Client: A leucine in a helix near the C terminus marks the site on this target, a PIN domain-containing protein from Eggerthellaceae.

The target sequence: MRAFLDTNVILDYLLDSRGSFHDPAVQLMKLVASGWMEAGFSTSQATDLYYSLRKAAGDETARRCLRGLFALCELYPTPPSACVDALELPIADYEGAVQIETARANGCEFIITRNLRDFEDSSVPYIDPVGFLALFH

The starting nanobody: EVQLQASGGGLVQAGGSLRLSCAASRSLLEFFAQGWYRQAPGKQRELVASILFSGITYYPDSVKGRFAISRDNAENTVYLQMNSLKPEDTAVYYCNTYKTGEGNFWGQGTQVTVSS

Predicted structure:
């Protein structure tokens, strides 16, 4: 099983300041850490993750978190075609559209995101962390 | 909205088998996953099998190896094959389907009774 992680799901996991979103993200990443599920994120997300983590917790913590992510998760290359093809998707958020095309190009079966509105017209199946975890309990 | 109709329950001796069916009023391809749940008297409803759109299945340890979920997309039907049935499998069985952003849709239950 190969999943694509939306940026906010990764931040929900890494930052306990994310309220009720934090614990589901932690449980999801336990499935990844155990090898039950393969999951990852795109090369195009790496700088966005660094920026958000640096703002929340500073440069040293941001780099430590990224090292941990690279060890835990797959890092999917964003091919040039994903950026170009994303322009044609009926998705208002271009960043989300690039994530969808990157997920498709790397054979991801679905996207895990809590921003369901941003993915409403996605050709790649998508689900929120709580909804996904409920399918196994 | 989708309507789910579960059937196939009944009385069976321990060690026996049953096959449950759940017919959907819409294509199951529109949904992320389907599942079978059960609820025994005095207990909470529990998941016994799930199948994702991709065909990947999940079973809790209590039924793994004895129960099998399958889906016929052409017939919009989900099945639960229950083998080696035990008295503790006695429950009302419910099927459901999940659509991202809309949540769970439940069928009415079908009674399964396993006598010793």
């Amino acid at each position: 099983m190969r999943a694509f992680l939306d940026t906010n799901v990764i931040l929900d996991y890494l930052l306990d300041s994310r309220g009720s979103f934090h614990d589901p993200a932690v449980q999801l990443m336990k499935l990844v850490a155990s090898g039950w599920m393969e999951a990852g994120f795109s090369t195009s997300q790496a700088t966005d993750l660094y920026y958000s983590l640096r703002k929340a917790a500073g440069d040293e913590t941001a780099r430590r978190c990224l090292r941990g992510l690279f060890a835990l998760c797959e890092l999917y290359p964003t091919p040039p075609s994903a950026c170009v093809d994303a322009l044609e998707l009926p998705i208002a958020d271009y960043e989300g559209a690039v994530q969808i095309e990157t997920a498709r190009a790397n054979g991801c079966e679905f996207i895990i995101t809590r921003n369901l509105r941003d993915f409403e017209d996605s050709s790649v199946p998508y689900i929120d962390p709580v909804g996904f975890l409920a399918l196994f309990h | 909205e989708v309507q789910l109709q579960a059937s196939g329950g009944g009385l069976v001796q321990a060690g026996g088998s049953l096959r449950l069916s759940c017919a959907a009023s819409r294509s199951l391809l529109e949904f992320f996953a389907q599942g079978w749940y059960r609820q025994a008297p005095g207990k909470q409803r529990e998941l016994v099998a799930s199948i994702l759109f991709s065909g990947i299945t999940y079973y809790p340890d209590s039924v793994k190896g004895r129960f099998a979920i399958s889906r016929d997309n052409a017939e919009n039907t989900v099945y639960l094959q229950m083998n080696s049935l035990k008295p503790e499998d006695t429950a009302v069985y419910y099927c459901n389907t999940y659509k991202t952003g809309e949540g769970n849709f439940w069928g009415q239950g079908t009674q399964v009774t396993v006598s010793s």

How do they meet?

Consultant: That leucine, Leu135, lies in a largely hydrophobic target patch with Phe110, Pro125, Tyr126, Ile127 and Phe136, which all three binder CDRs reach. Numbering is sequential along each chain, not an antibody scheme. The structures and binding changes all come from computational prediction, not laboratory measurement.

Client: The first candidate is T100S. In the binder's CDR3, Thr100 touches target Leu116, Tyr126 and Ile127 and hydrogen-bonds to the Tyr126 backbone. How does the variant bind compared with the start?

Consultant: Far more weakly, by prediction. No reliable pose emerges, but serine lacks threonine's methyl group, so lost packing is a plausible cause.

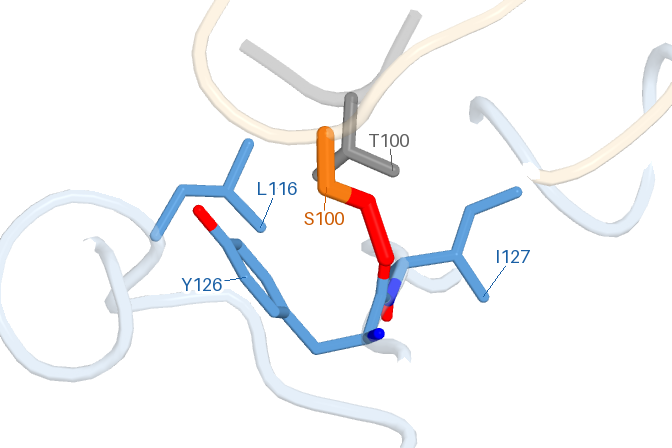
T100S is shown near target Leu116, Tyr126 and Ile127, with the old side chain gray, the new one orange and target residues blue. Throughout, dashed lines are the polar contacts of just the one model drawn; the text goes by what most predictions agree on, which may be fewer bonds.

Client: Would Q34S/F53L help or hurt? Binder Gln34 has no steady target contact, while Phe53 in CDR2 rests against target Phe110 and Pro125.

Consultant: It is predicted to help, and becomes the parent sequence for what follows. Leu53 keeps only Pro125, binder Leu52 picks up Phe110, and binder Ile56 shifts from target Met1 to Glu109. Binder Ser50 loses its hydrogen bond to the target's Leu135 backbone, and Ser34 makes no steady contact. CDR2 may settle better, but neither substitution can be credited alone.

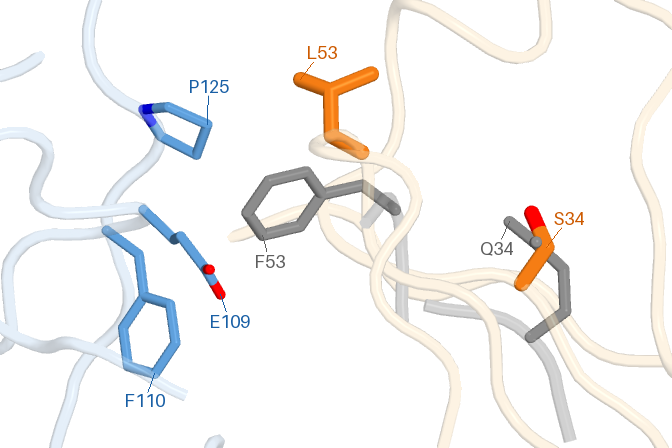
Q34S/F53L is shown with target Glu109, Phe110 and Pro125.

Client: Binder Phe32, in CDR1, nestles among target Phe110, Pro125, Tyr126, Ile127 and Leu135. Does binding get worse or better with F32Y?

Consultant: Far worse, the prediction says, with no dependable placement. The added hydroxyl probably finds neither room nor a polar partner in this hydrophobic pocket.

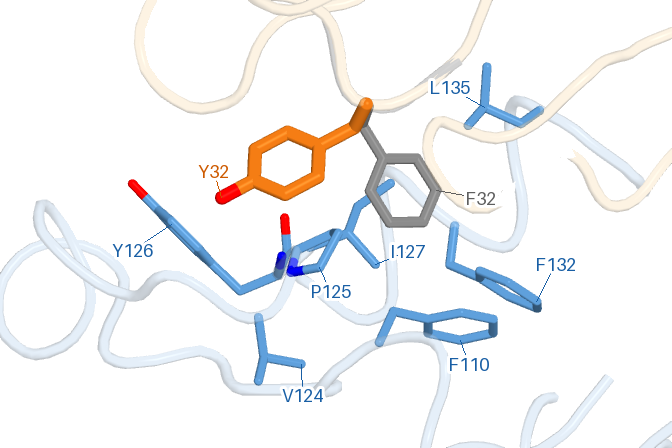
F32Y is laid onto the parent's pose among target Phe110, Pro125, Ile127 and Leu135.

Client: F32H/A33D changes that same ring and binder Ala33, which just grazes target Leu135. Describe its binding relative to the parent sequence.

Consultant: It is expected to bind much more weakly, and its pose is uncertain. Polar histidine and charged aspartate may both be costly to bury against nonpolar side chains, though their effects cannot be separated.

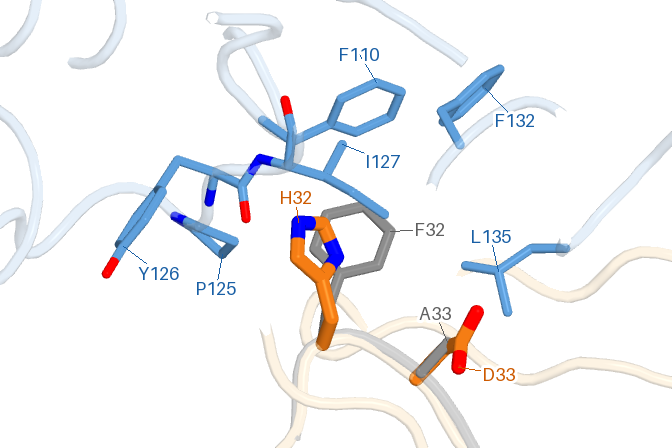
F32H/A33D is laid onto the parent's pose near target Phe110, Ile127 and Leu135.

Client: Would T100S help or hurt in the current parent sequence, where Thr100 still touches target Leu116, Tyr126 and Ile127?

Consultant: Hurt, by prediction, though less severely than before. Ser100 keeps its packing and backbone hydrogen bond with Tyr126 but loses Leu116 and Ile127. That suggests the hydroxyl supplies the bond while threonine's methyl adds hydrophobic contact.

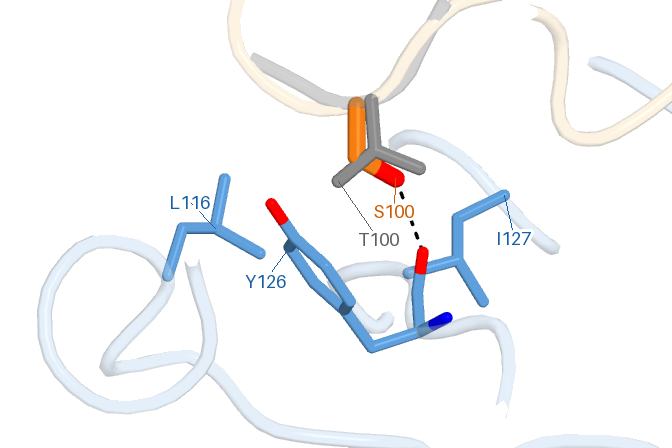
T100S is shown beside target Leu116, Tyr126 and Ile127.

Client: Is binding better or worse with A33I, given the binder alanine's light touch on target Leu135?

Consultant: Much worse, as modelled, and no clear binding mode appears. Isoleucine is hydrophobic, but its branched bulk may not fit where alanine does.

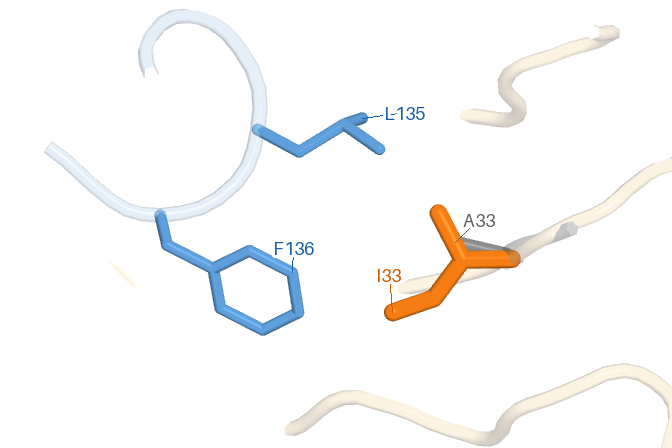
A33I is shown near target Leu135 and Phe136.

Client: T100F puts a ring where binder Thr100 meets target Leu116, Tyr126 and Ile127. How does this candidate compare?

Consultant: Its predicted binding is far weaker, without a trustworthy pose. Phenylalanine has no hydroxyl to offer the Tyr126 backbone and is probably too large as well.

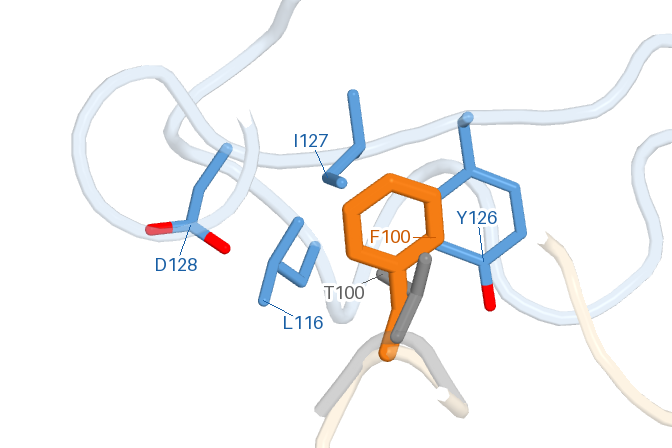
T100F is laid onto the parent's pose beside target Leu116, Tyr126, Ile127 and Asp128.

Client: Would Y98F/T100Q help or hurt? Binder Tyr98 lies against target Ile127, Gly131 and Leu135, and Thr100 bonds to the Tyr126 backbone.

Consultant: It is computed to hurt greatly, leaving the arrangement unresolved. Glutamine may be too long to reproduce threonine's bond, but losing the tyrosine hydroxyl could also matter.

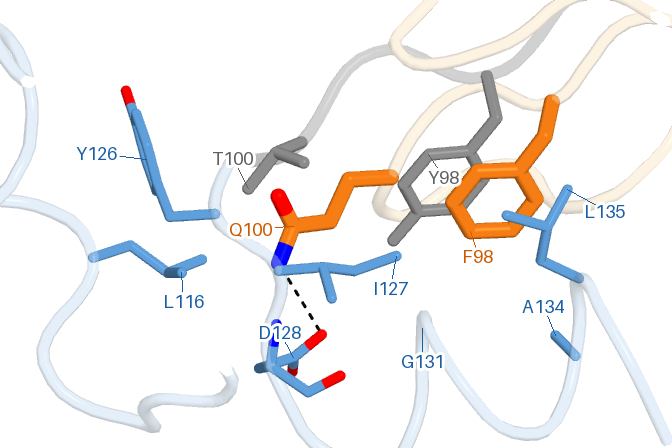
Y98F/T100Q is shown with target Tyr126, Ile127, Asp128, Gly131 and Leu135.

Client: F32W/T100S alters the binder's ring beside target Phe110 and its threonine beside target Tyr126. Does binding get worse or better?

Consultant: Far worse in the prediction, with no settled pose. T100S alone does less damage in this parent sequence, so tryptophan probably adds a penalty by overfilling the pocket.

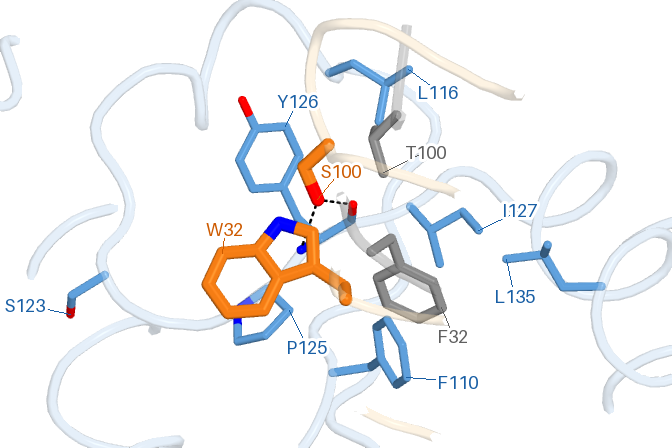
F32W/T100S is shown among target Phe110, Leu116, Pro125, Tyr126 and Ile127.

Client: Binder Tyr58, in CDR2, leans on target Trp36 and Phe136. Describe how the Y58L variant binds.

Consultant: More weakly than the parent sequence, as modelled. Leu58 retains Phe136 but loses Trp36, while binder Ile56 gains target Met1. A broad aromatic side chain seems better able to span the two target rings.

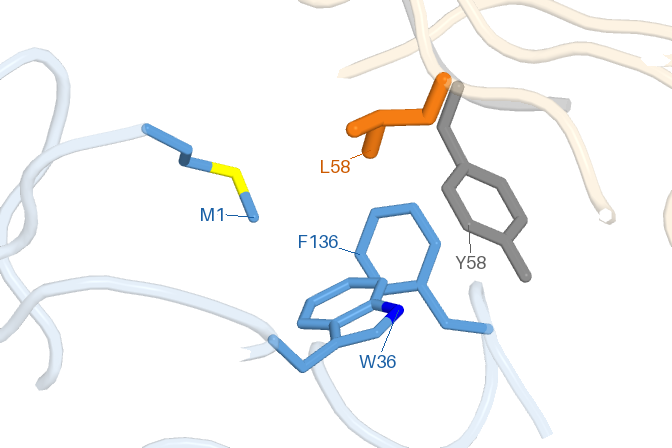
Y58L is shown with target Met1, Trp36 and Phe136.

Client: Binder Ile56 sits against target Glu109. Would I56S help or hurt?

Consultant: Help, according to the prediction, so it joins the parent sequence. Ser56 hydrogen-bonds to Glu109, and binder Ser54 now does too. Small hydroxyl donors likely suit that carboxylate better than a hydrocarbon does.

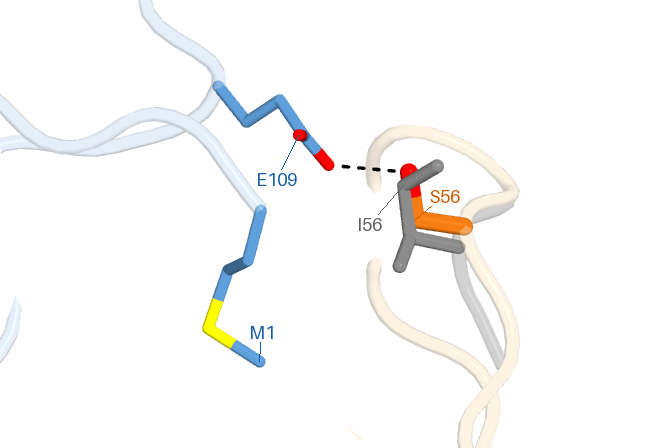
I56S is shown near target Met1 and Glu109.

Client: Is T100A better or worse? Binder Thr100 still has its packing on target Leu116, Tyr126 and Ile127, and its hydrogen bond.

Consultant: Predicted binding is far worse. Ala100 touches Leu116 and Tyr126, but Ile127 and the bond to the Tyr126 backbone are lost. Being small is apparently not enough here.

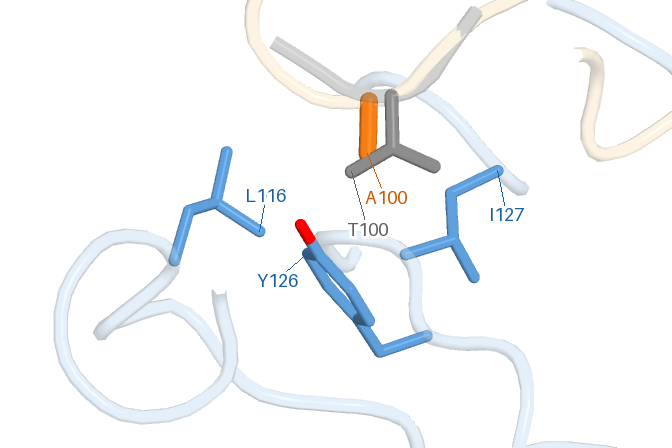
T100A is shown beside target Leu116, Tyr126 and Ile127.

Client: L53S/T100S changes that threonine along with binder Leu53, which covers target Pro125. How does it bind relative to the parent sequence?

Consultant: It is expected to bind more weakly. Ser53 only brushes Pro125, and Ser100 holds Tyr126, hydrogen bond included, without Leu116 or Ile127. Both positions give up nonpolar contact, so both may contribute.

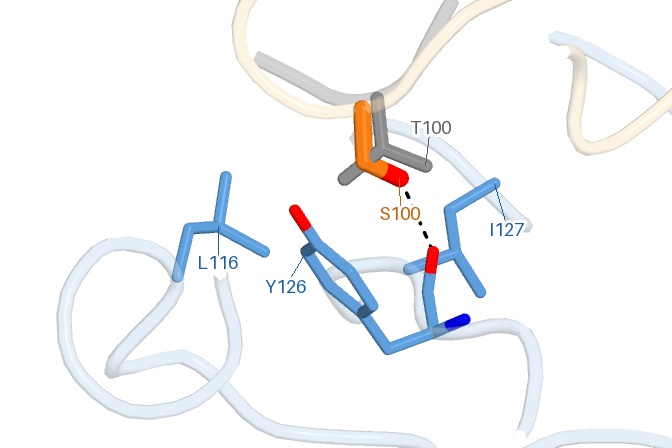
The T100S substitution of this pair is shown with target Leu116, Tyr126 and Ile127.

Client: Binder Ser54 touches and hydrogen-bonds to target Glu109. Would S54K help or hurt?

Consultant: Neither, really, in the prediction, so the parent sequence keeps serine. Lys54 lies along Glu109 and target Pro125 without that bond. Binder Leu52 gains contact with Glu109, and the Ser56 backbone bonds to it. Gains and losses may cancel, and no salt bridge appears despite the opposite charges.

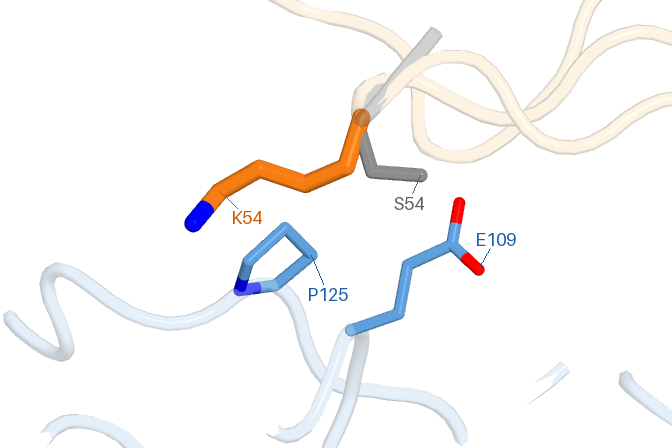
S54K is shown with target Glu109 and Pro125.

Client: Does binding get worse or better with F32L/T100L, which replaces the binder's ring in the target's Phe110 pocket and its hydroxyl at the Tyr126 backbone?

Consultant: Much worse, as computed, with no credible docking. Leucine may fill the pocket less well than a flat ring, and its side chain cannot hydrogen-bond. Either change could be responsible.

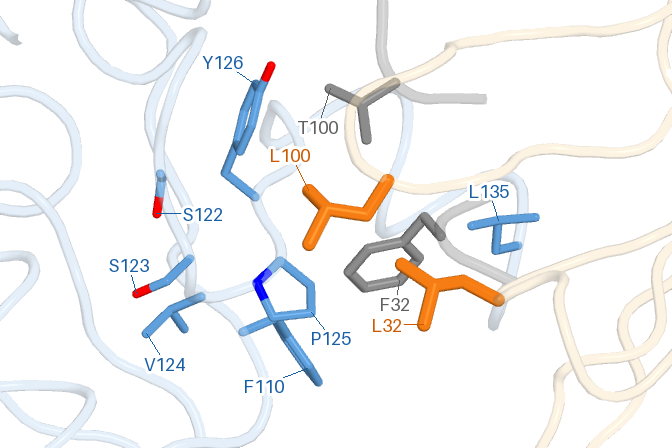
F32L/T100L is shown among target Phe110, Pro125, Tyr126 and Leu135.

Client: In this parent sequence, Ser54 bonds to target Glu109 and Tyr58 touches target Phe136. Describe how S54D/Y58H compares.

Consultant: Modelled binding is far weaker, and the pose is unreliable. Aspartate probably repels Glu109, while histidine may pack less well against Phe136. Neither is tested alone.

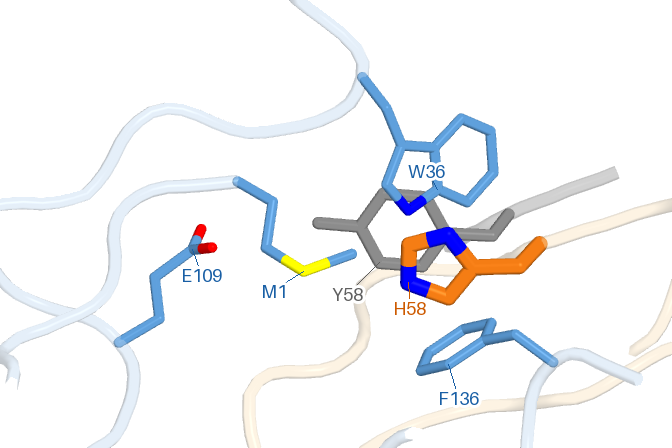
The Y58H substitution of this pair is shown with target Met1, Trp36, Glu109 and Phe136.

Client: Binder Ser50, in CDR2, scarcely reaches target Phe136. Would S50R help or hurt?

Consultant: It is predicted to help greatly, and is carried forward. Arg50 packs against target Leu135 and hydrogen-bonds to its backbone. Binder Ala33 now rests on Leu135 and framework Leu47 on Phe136, although binder Tyr98 loses target Gly131. Arginine's length probably lets it reach a free carbonyl near the helix end, restoring a link that serine makes in the starting design.

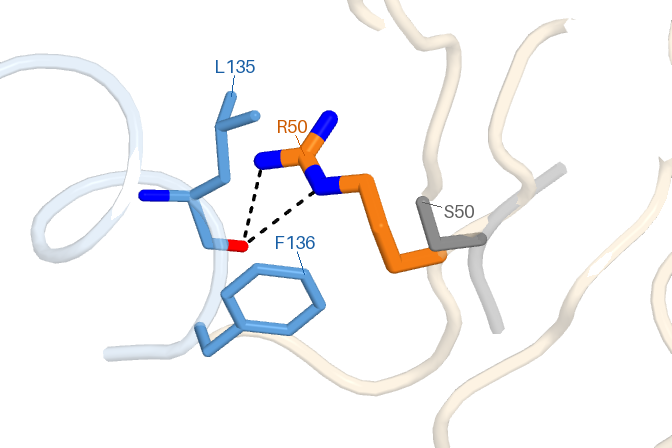
S50R is shown beside target Leu135 and Phe136.

Client: Which design comes out best overall?

Consultant: The one carrying Q34S/S50R/F53L/I56S. It is predicted to bind far better than the start, with a confidently modelled interface.

Its sequence: EVQLQASGGGLVQAGGSLRLSCAASRSLLEFFASGWYRQAPGKQRELVARILLSGSTYYPDSVKGRFAISRDNAENTVYLQMNSLKPEDTAVYYCNTYKTGEGNFWGQGTQVTVSS

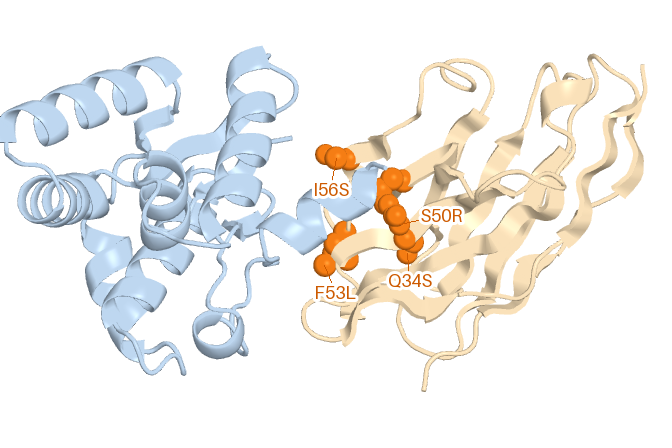
The whole final complex is shown with the target pale blue, the binder pale orange and the side chains that differ from the start as orange spheres.

Client: What does this target want from a binder?

Consultant: The predictions favor phenylalanine at binder position 32, in the hydrophobic pocket around target Phe110, Ile127 and Leu135, and threonine at 100, combining a bond to the target's Tyr126 backbone with packing on Leu116. Every candidate that changes either fares worse. They also favor a long donor, arginine, at 50 for the Leu135 backbone, and a small one, serine, at 56 for target Glu109.

Around these, they favor a small alanine at 33 and an aromatic tyrosine at 58 against target Trp36 and Phe136. Binder Leu53 and Tyr98 supply further packing, though neither is tested alone, and position 54 accepts serine or lysine.

They argue against enlarging binder positions 32, 33 or 100, stripping Thr100 of its methyl or hydroxyl, and trading the ring at 58 for leucine. Less certainly, because the evidence comes from paired substitutions, they disfavor acidic side chains beside the target's Leu135 or Glu109.